User: What surface does the binder cover? The target is a NUDIX domain-containing protein from the Terrabacteria group, possibly just one domain, and the binder is a nanobody.

Target: MEVRFYDSVPDEKLRFAVVIARHAGRWVFCRHRARDTWEAPGGHREPGEAVETTARRELHEETGAEEYALRPVCAYSVTGMDGAGEESFGMLYAAEIERFGALPPLEIERILLAYEPPGPWTYPEVHPKLMAKAAELFP

Starting nanobody: DVQLQASGGGSVQAGGSLRLSCVASQNTLDFGILGWYRQVPGSQRERVALIQDGDITYAGSVEGRFTISRDNAKNSIYLQMNNLKPEDSAVYYCRAFSFSTYWGQGTQVTVSS

Co-folded model of the target and the binder:
């Protein structure tokens, strides 16, 4: 898999959002019920949805975040994820979460707050690069 | 650094009104959360009103009486306080939150019976 970063990408190409999130100095990860791996909050854009709305919706659904600041980092692409070699595009966000509510009873089994990324990752060739890129926005 | 300048406090009789203002040194759209808090001596600051991405939340004790608003052209947020009660007496602070927290200096509100 290859990850590339872009200053801008046409909006219609942006098919998902990923949020690199922190709370009180710790990184925020989520684990899907169907997996035994960790990932950053995120997901696919719904029809008619602005990509920032995708980021906000997924952040809440996957972590229970209720009070937070959200900032765009950049567009990015991943090549080779589905075995067809197609480049797929998403928007990378950074979030500082002040307060969590209840975790919605959806796809996420639980969240983890950690000073270091846990293992194993769902996408070990992608998530570390996204974290490094977003880290520039955090104090 | 971000600076917040709060003003508009004063003394008023119960049932009266005051309008607090808070001017930021940069565009208020740069912050994920803007709000007002208050503190009575010897107590922790309590949340009064917040704006997050257009959504507004009030403490139950002020709902229906207080209104938070924003004027992005003036880099300002406001708290309109109506039907004031002696229990509303406190130092009021404005706050901006993004990846850091910024507080204004307090402005005293005193409501007499």
């Amino acid at each position: 898999m290859e990850v590339r970063f872009y200053d801008s990408v046409p909006d219609e190409k942006l098919r998902f959002a990923v949020v690199i999130a922190r709370h009180a100095g710790r990184w925020v990860f989520c684990r899907h019920r169907a997996r035994d791996t960790w990932e950053a909050p995120g997901g696919h854009r719904e029809p008619g949805e602005a990509v920032e709305t995708t980021a906000r919706r997924e952040l809440h659904e996957e972590t229970g975040a209720e009070e937070y600041a959200l900032r765009p980092v950049c567009a990015y692409s991943v090549t080779g994820m589905d075995g067809a070699g197609e480049e797929s595009f998403g928007m990378l966000y950074a979030a500082e979460i002040e307060r969590f509510g209840a975790l919605p009873p959806l796809e996420i089994e639980r969240i983890l707050l950690a000073y270091e990324p846990p293992g194993p990752w769902t996408y070990p060739e992608v998530h570390p690069k996204l974290m490094a890129k977003a880290a520039e926005l955090f104090p | 650094d971000v600076q917040l300048q709060a003003s508009g406090g004063g003394s008023v009789q119960a049932g009266g009104s005051l309008r607090l203002s808070c001017v930021a040194s940069q565009n208020t759209l740069d912050f994920g959360i803007l709000g007002w808090y208050r503190q009575v001596p010897g107590s922790q600051r309590e949340r009064v009103a917040l704006i997050q991405d257009g959504d507004i939340t009030y403490a139950g004790s002020v709902e229906g009486r207080f209104t938070i608003s924003r004027d992005n052209a003036k880099n300002s947020i406001y708290l309109q306080m109506n039907n004031l009660k002696p229990e509303d007496s406190a130092v009021y602070y404005c706050r901006a939150f993004s990846f850091s927290t910024y507080w204004g200096q307090g402005t005293q509100v005193t409501v007499s019976s």

Advisor: It covers two strands, target E66 to R71 and A94 to R99, plus nearby helix and loop residues. The patch mixes glutamates and arginines with small alanines. Numbering runs sequentially along each chain, without an antibody scheme. All structures and outcomes here come from a structural model and are plausible but untested predictions.

User: Each candidate is made from the incumbent, the best design so far. What does the binder substitution G32D do in CDR1?

Advisor: It is predicted to stabilize the complex and becomes the incumbent. Glycine only grazes target Y68 and A69. Aspartate rests against A69, hydrogen-bonds to the L70 backbone and forms a salt bridge with R71, while binder D30 gains a backbone hydrogen bond to R71. These links probably anchor the loop to the strand.

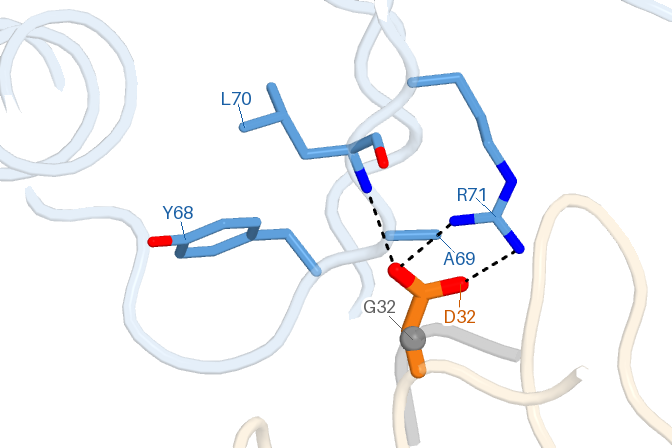
G32D beside target Y68, A69, L70 and R71, with the old side chain gray, the new one orange and target residues blue. Dashes in these pictures mark polar contacts in a single prediction; the text goes by what most predictions agree on, which may be fewer bonds.

User: What about L29R and D32S in CDR1, with Q52N in CDR2?

Advisor: This candidate is inferior by the score and is dropped. The model cannot place it reliably, so its contacts are unknown. Binder L29 has no lasting contact to lose, but serine removes the charge facing target R71, and asparagine shortens the side chain bonding to the E66 and Y68 backbone. The effects cannot be separated.

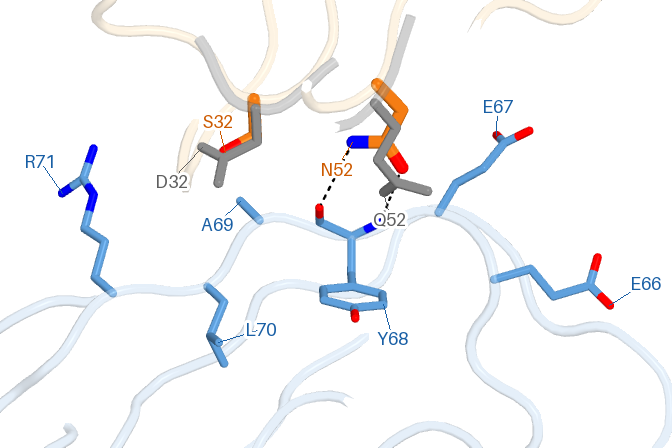
D32S and Q52N with target E66 to R71.

User: And Q52N with D53K in CDR2 and S100G in CDR3?

Advisor: Computed binding goes up, and all three carry forward. Binder N52 keeps the hydrogen bond to the target E66 backbone but loses the one to Y68. K53 trades a salt bridge with R56 for packing against that like-charged residue, and G100 gives up a faint touch on P139. The contacts do not explain the gain.

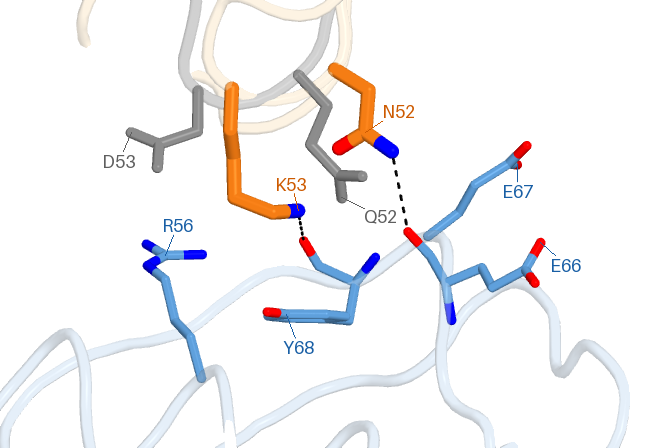
Q52N and D53K with target R56, E66, E67 and Y68.

User: How does I33K in CDR1 fare?

Advisor: It is predicted to destabilize the complex, so I33 stays. Isoleucine lies against target E67, whereas lysine forms salt bridges with E67 and E98. However, binder framework residue R47 loses its own bridge to E67, and D32 loses its bond to the L70 backbone. The new charge seems to displace existing interactions.

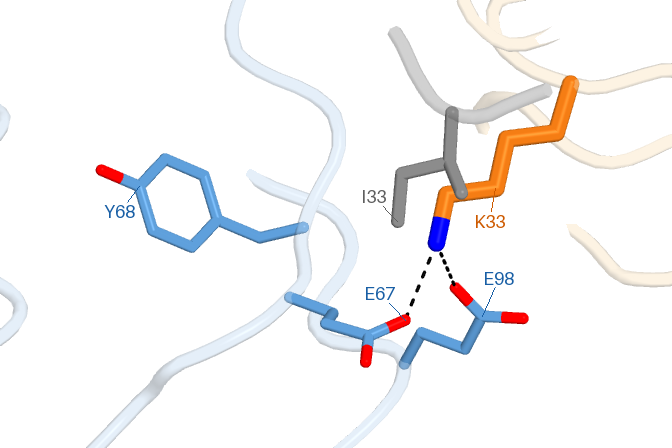
I33K with target E67, Y68 and E98.

User: What happens with D32F?

Advisor: Computed binding drops sharply, and no dependable pose emerges. Phenylalanine can reproduce neither the hydrogen bond to target L70 nor the salt bridge with R71, and its ring may be too bulky beside the strand. D32 stays.

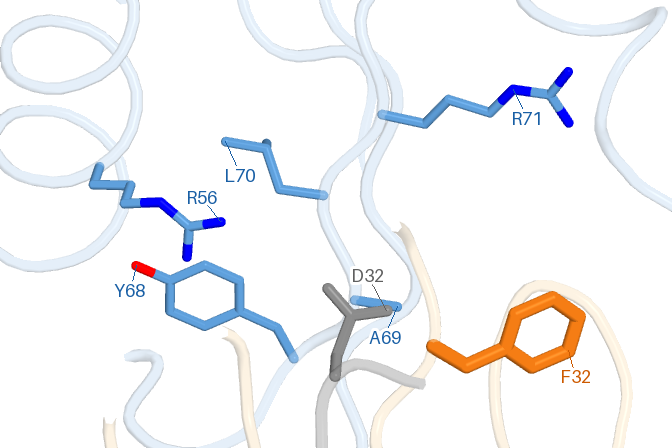
D32F with target R56 and Y68 to R71.

User: Suppose N52H is paired with F97N in CDR3?

Advisor: The pair is far inferior by the score, and its placement is uncertain. In the incumbent, N52 bonds to the target E66 backbone and F97 lies across Y68, E96 and E98. Histidine changes the hydrogen-bonding geometry and asparagine removes a broad ring, so either could be responsible.

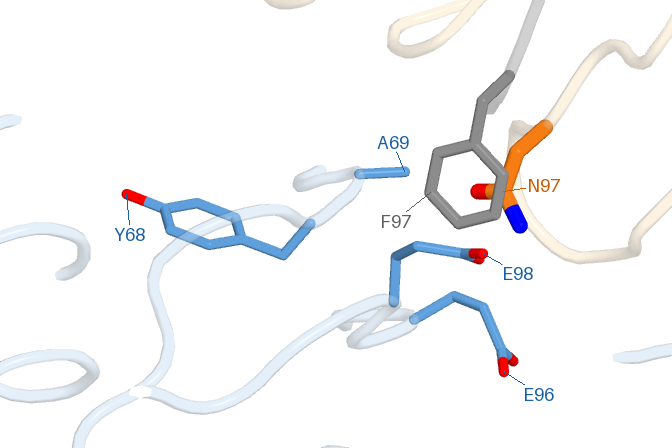
F97N with target Y68, A69, E96 and E98.

User: What do D30H, I33V and N52D do together?

Advisor: They are predicted to destabilize the complex greatly, leaving no trustworthy pose. They alter the binder residues that bond to target R71, rest on E67 and bond to E66, respectively. Aspartate at 52 loses the amide hydrogen-bond donor and brings negative charge near two glutamates, a plausible but unisolated cause.

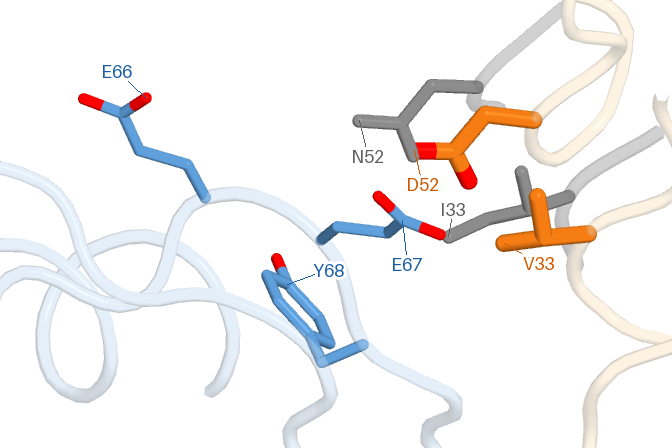
N52D and I33V with target E66, E67 and Y68.

User: How about restoring two starting residues, D32G and K53D, alongside F97L?

Advisor: Computed binding goes down, and the incumbent stands. Binder D53 regains its bridge to target R56, though it sits near the like-charged E52. G32 merely brushes A69, and L97 touches E96 and E98 but not Y68. The binder shifts, bringing its F31 onto A69, L70 and R71, while N52 loses its bond to E66 and F99 leaves A69. The new contacts apparently fail to cover the losses.

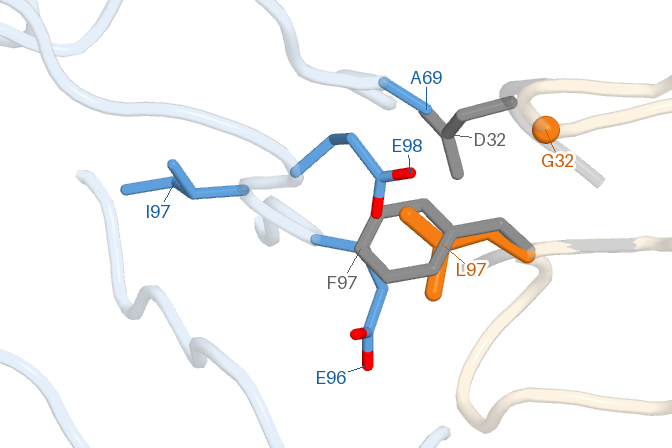
F97L and D32G with target A69, E96, I97 and E98, the old binder overlaid on the new pose.

User: What does F97H do alone?

Advisor: It is inferior by the score and is set aside. Histidine hydrogen-bonds to target E98 and the E96 backbone, and binder R95 and T101 gain links to E67 and E98, respectively. Yet the packing on Y68 and E96 disappears. Broad nonpolar contact seems worth more here than extra polar bonds, which must compete with water.

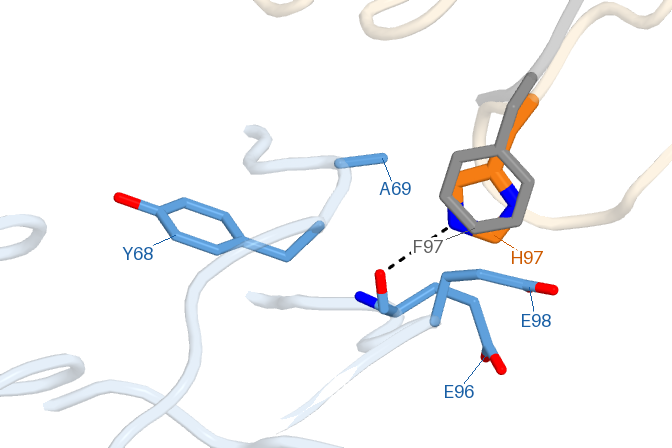
F97H with target Y68, A69, E96 and E98.

User: And L29K and D32S with G54D in CDR2?

Advisor: Computed binding is essentially unchanged, so the incumbent remains. Binder positions 29 and 54 make no lasting contact before or after. S32 still rests on target A69 but loses the links to L70 and R71, while N52 gains contact with E67. The aspartate's links are thus dispensable in this combination, though the contacts do not show clearly what compensates.

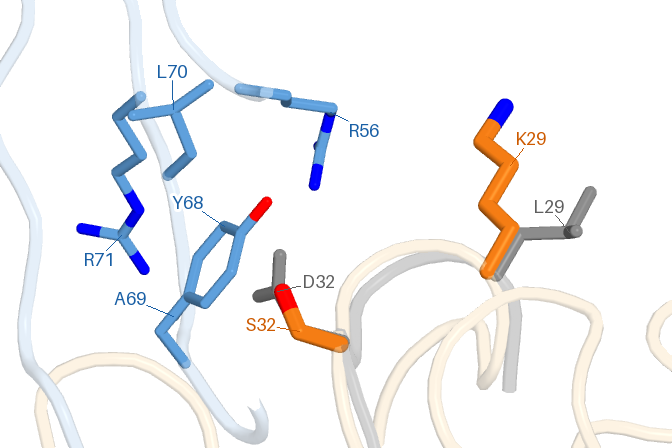
D32S and L29K with target R56 and Y68 to R71.

User: What about F97L by itself?

Advisor: The substitution is predicted to destabilize the complex, so F97 is retained. Leucine keeps contact with target Y68 but loses E96 and E98, although binder F99 picks up L70. Hydrophobicity alone appears insufficient, perhaps because the flat phenyl ring spans both strands better.

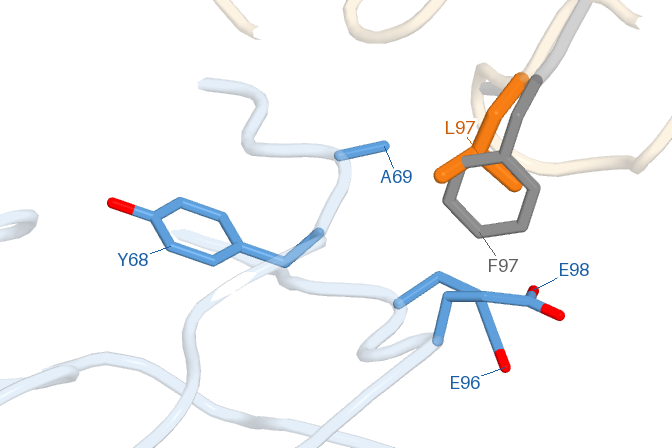
F97L with target Y68, A69, E96 and E98.

User: How does D32I combine with R95N and F99Y in CDR3?

Advisor: Computed binding falls steeply, and the model finds no convincing arrangement. Isoleucine cannot make the polar links to target L70 and R71, and asparagine removes the charge paired with E98. Tyrosine adds a hydroxyl to a ring nestled among A69, R71, A94, A95, E96 and F138. Any of these could contribute.

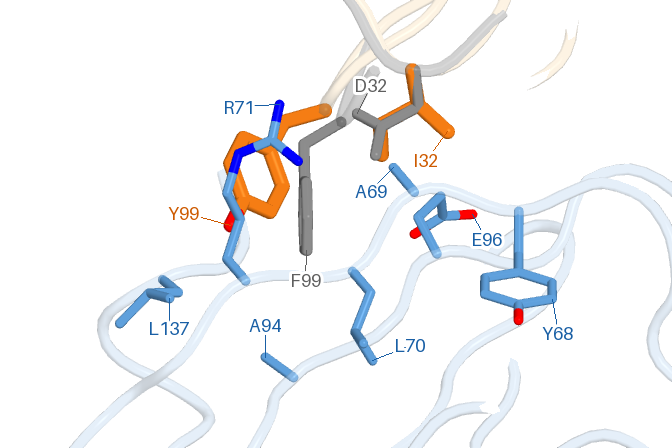
F99Y and D32I near target A69, L70, R71, A94 and E96, the variant overlaid on the earlier design's pose.

User: And F99Y with nothing else?

Advisor: It is far inferior by the score, again without a reliable pose. One hydroxyl is enough to cause a large loss. Binder F99 probably fits its largely nonpolar pocket around target A69, A94 and F138 so closely that the added group clashes or is buried without a partner.

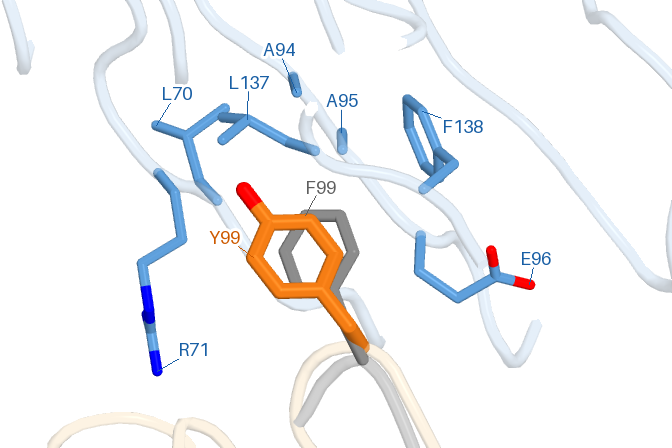
F99Y with target L70, R71, A94, A95, E96, L137 and F138.

User: What comes of D30G with F97I?

Advisor: Strong destabilization of the complex is predicted, with the pose unresolved. Glycine may loosen the binder backbone that bonds to target R71, while branched isoleucine may cover Y68, E96 and E98 poorly. The latter fits the other results at 97, but this pair cannot establish it.

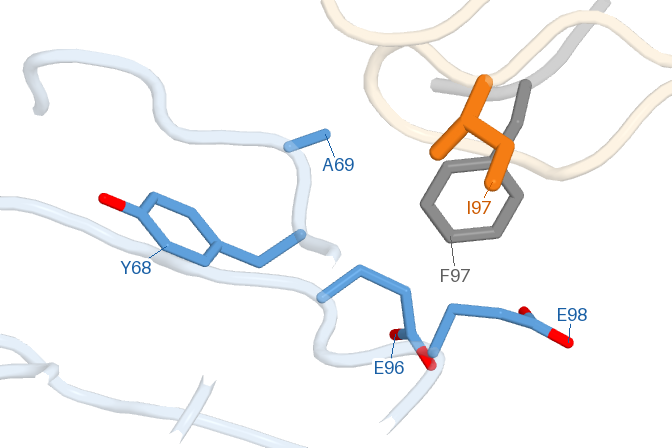
F97I with target Y68, A69, E96 and E98.

User: What about D32A, L50D in CDR2, and R95H?

Advisor: The candidate is much inferior by the score and cannot be positioned with confidence. Alanine removes the polar group facing target L70 and R71. Aspartate puts a negative charge where binder L50 lightly touches E67, and mostly neutral histidine replaces the partner of E98. Together they probably spoil the charge match.

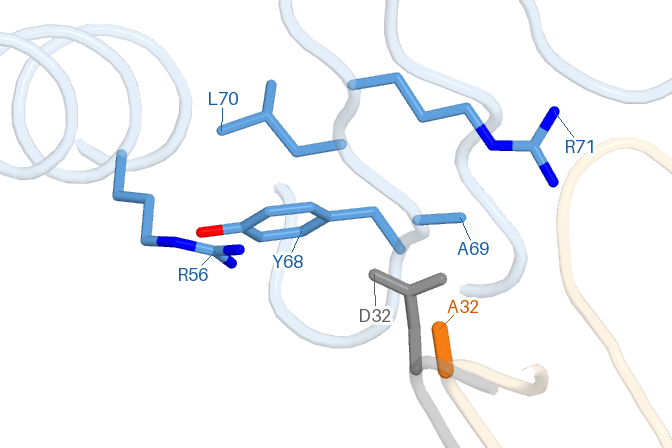
D32A with target R56 and Y68 to R71.

User: What does R95G do on its own?

Advisor: Computed binding goes down a long way. Arginine forms a salt bridge with target E98, whereas glycine makes no lasting contact. That suggests the bridge matters greatly, although glycine could also loosen the base of CDR3. R95 stays.

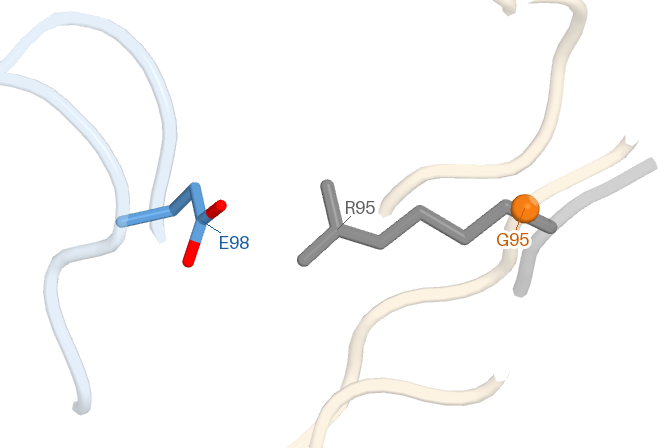
R95G with target E98.

User: How do D32Q and N52K fare?

Advisor: They are predicted to destabilize the complex severely, and no reliable pose is found. Glutamine removes the charge facing target R71. Lysine might seem suited to the nearby glutamates, but binder N52 bonds to the backbone of E66, where length and geometry may matter more than charge. Neither effect is isolated.

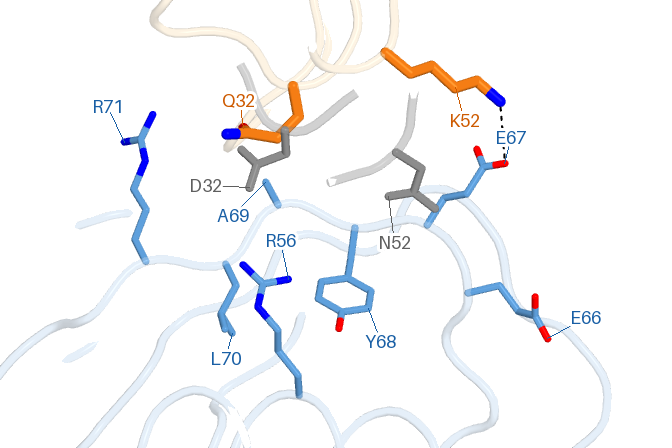
D32Q and N52K with target R56 and E66 to R71.

User: And I33L with T101D in CDR3?

Advisor: This candidate is far superior by the score and becomes the incumbent. Isoleucine rests on target E67, while leucine reaches both E67 and E98. Binder L50 also settles against E67, and R95 against E98. Position 101 has no lasting contact either way. Closer packing on the glutamates' carbon chains is a plausible explanation, but an indirect contribution from D101 cannot be excluded.

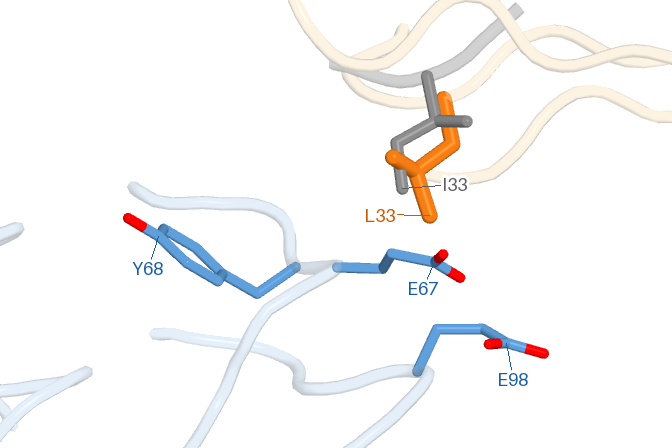
I33L with target E67, Y68 and E98.

User: Which design is best overall?

Advisor: The incumbent carrying G32D, I33L, Q52N, D53K, S100G and T101D. Its computed binding is far above that of the start, and the model is confident in its interface.

Final nanobody: DVQLQASGGGSVQAGGSLRLSCVASQNTLDFDLLGWYRQVPGSQRERVALINKGDITYAGSVEGRFTISRDNAKNSIYLQMNNLKPEDSAVYYCRAFSFGDYWGQGTQVTVSS

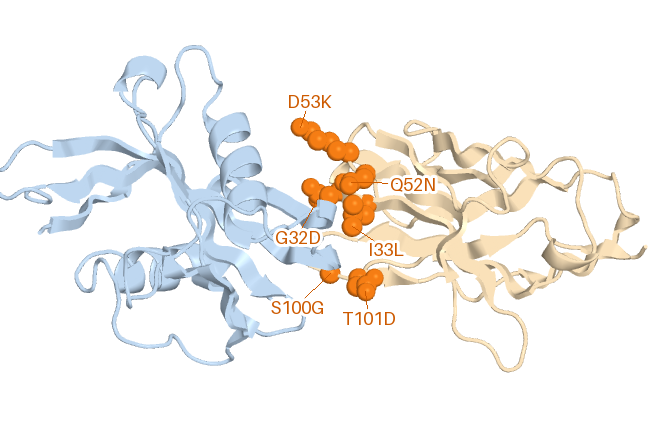
The whole final complex, with the target pale blue, the binder pale orange and side chains that differ from the start as orange spheres.

User: What does this target want from a binder?

Advisor: The predictions favor two phenylalanines in CDR3: F99 in the pocket around target A69, A94 and F138, and F97 lying across E96 to E98. They favor arginine at 95 to pair with target E98, and an aliphatic side chain at 33 against E67 and E98, with leucine in the best design. At 32 they favor aspartate facing L70 and R71, though serine is tolerated in one combination. Both accepted residues at 52 are amides that bond to the target backbone, and binder R47 supplies a salt bridge to E67. The individual value of K53, G100 and D101 remains unresolved.

The predictions argue against a hydroxyl on the ring at 99, histidine or leucine at 97, glycine at 95, phenylalanine at 32 and lysine at 33. Even on this acidic surface, added salt bridges and hydrogen bonds can be a poor trade when they displace packing or existing bonds.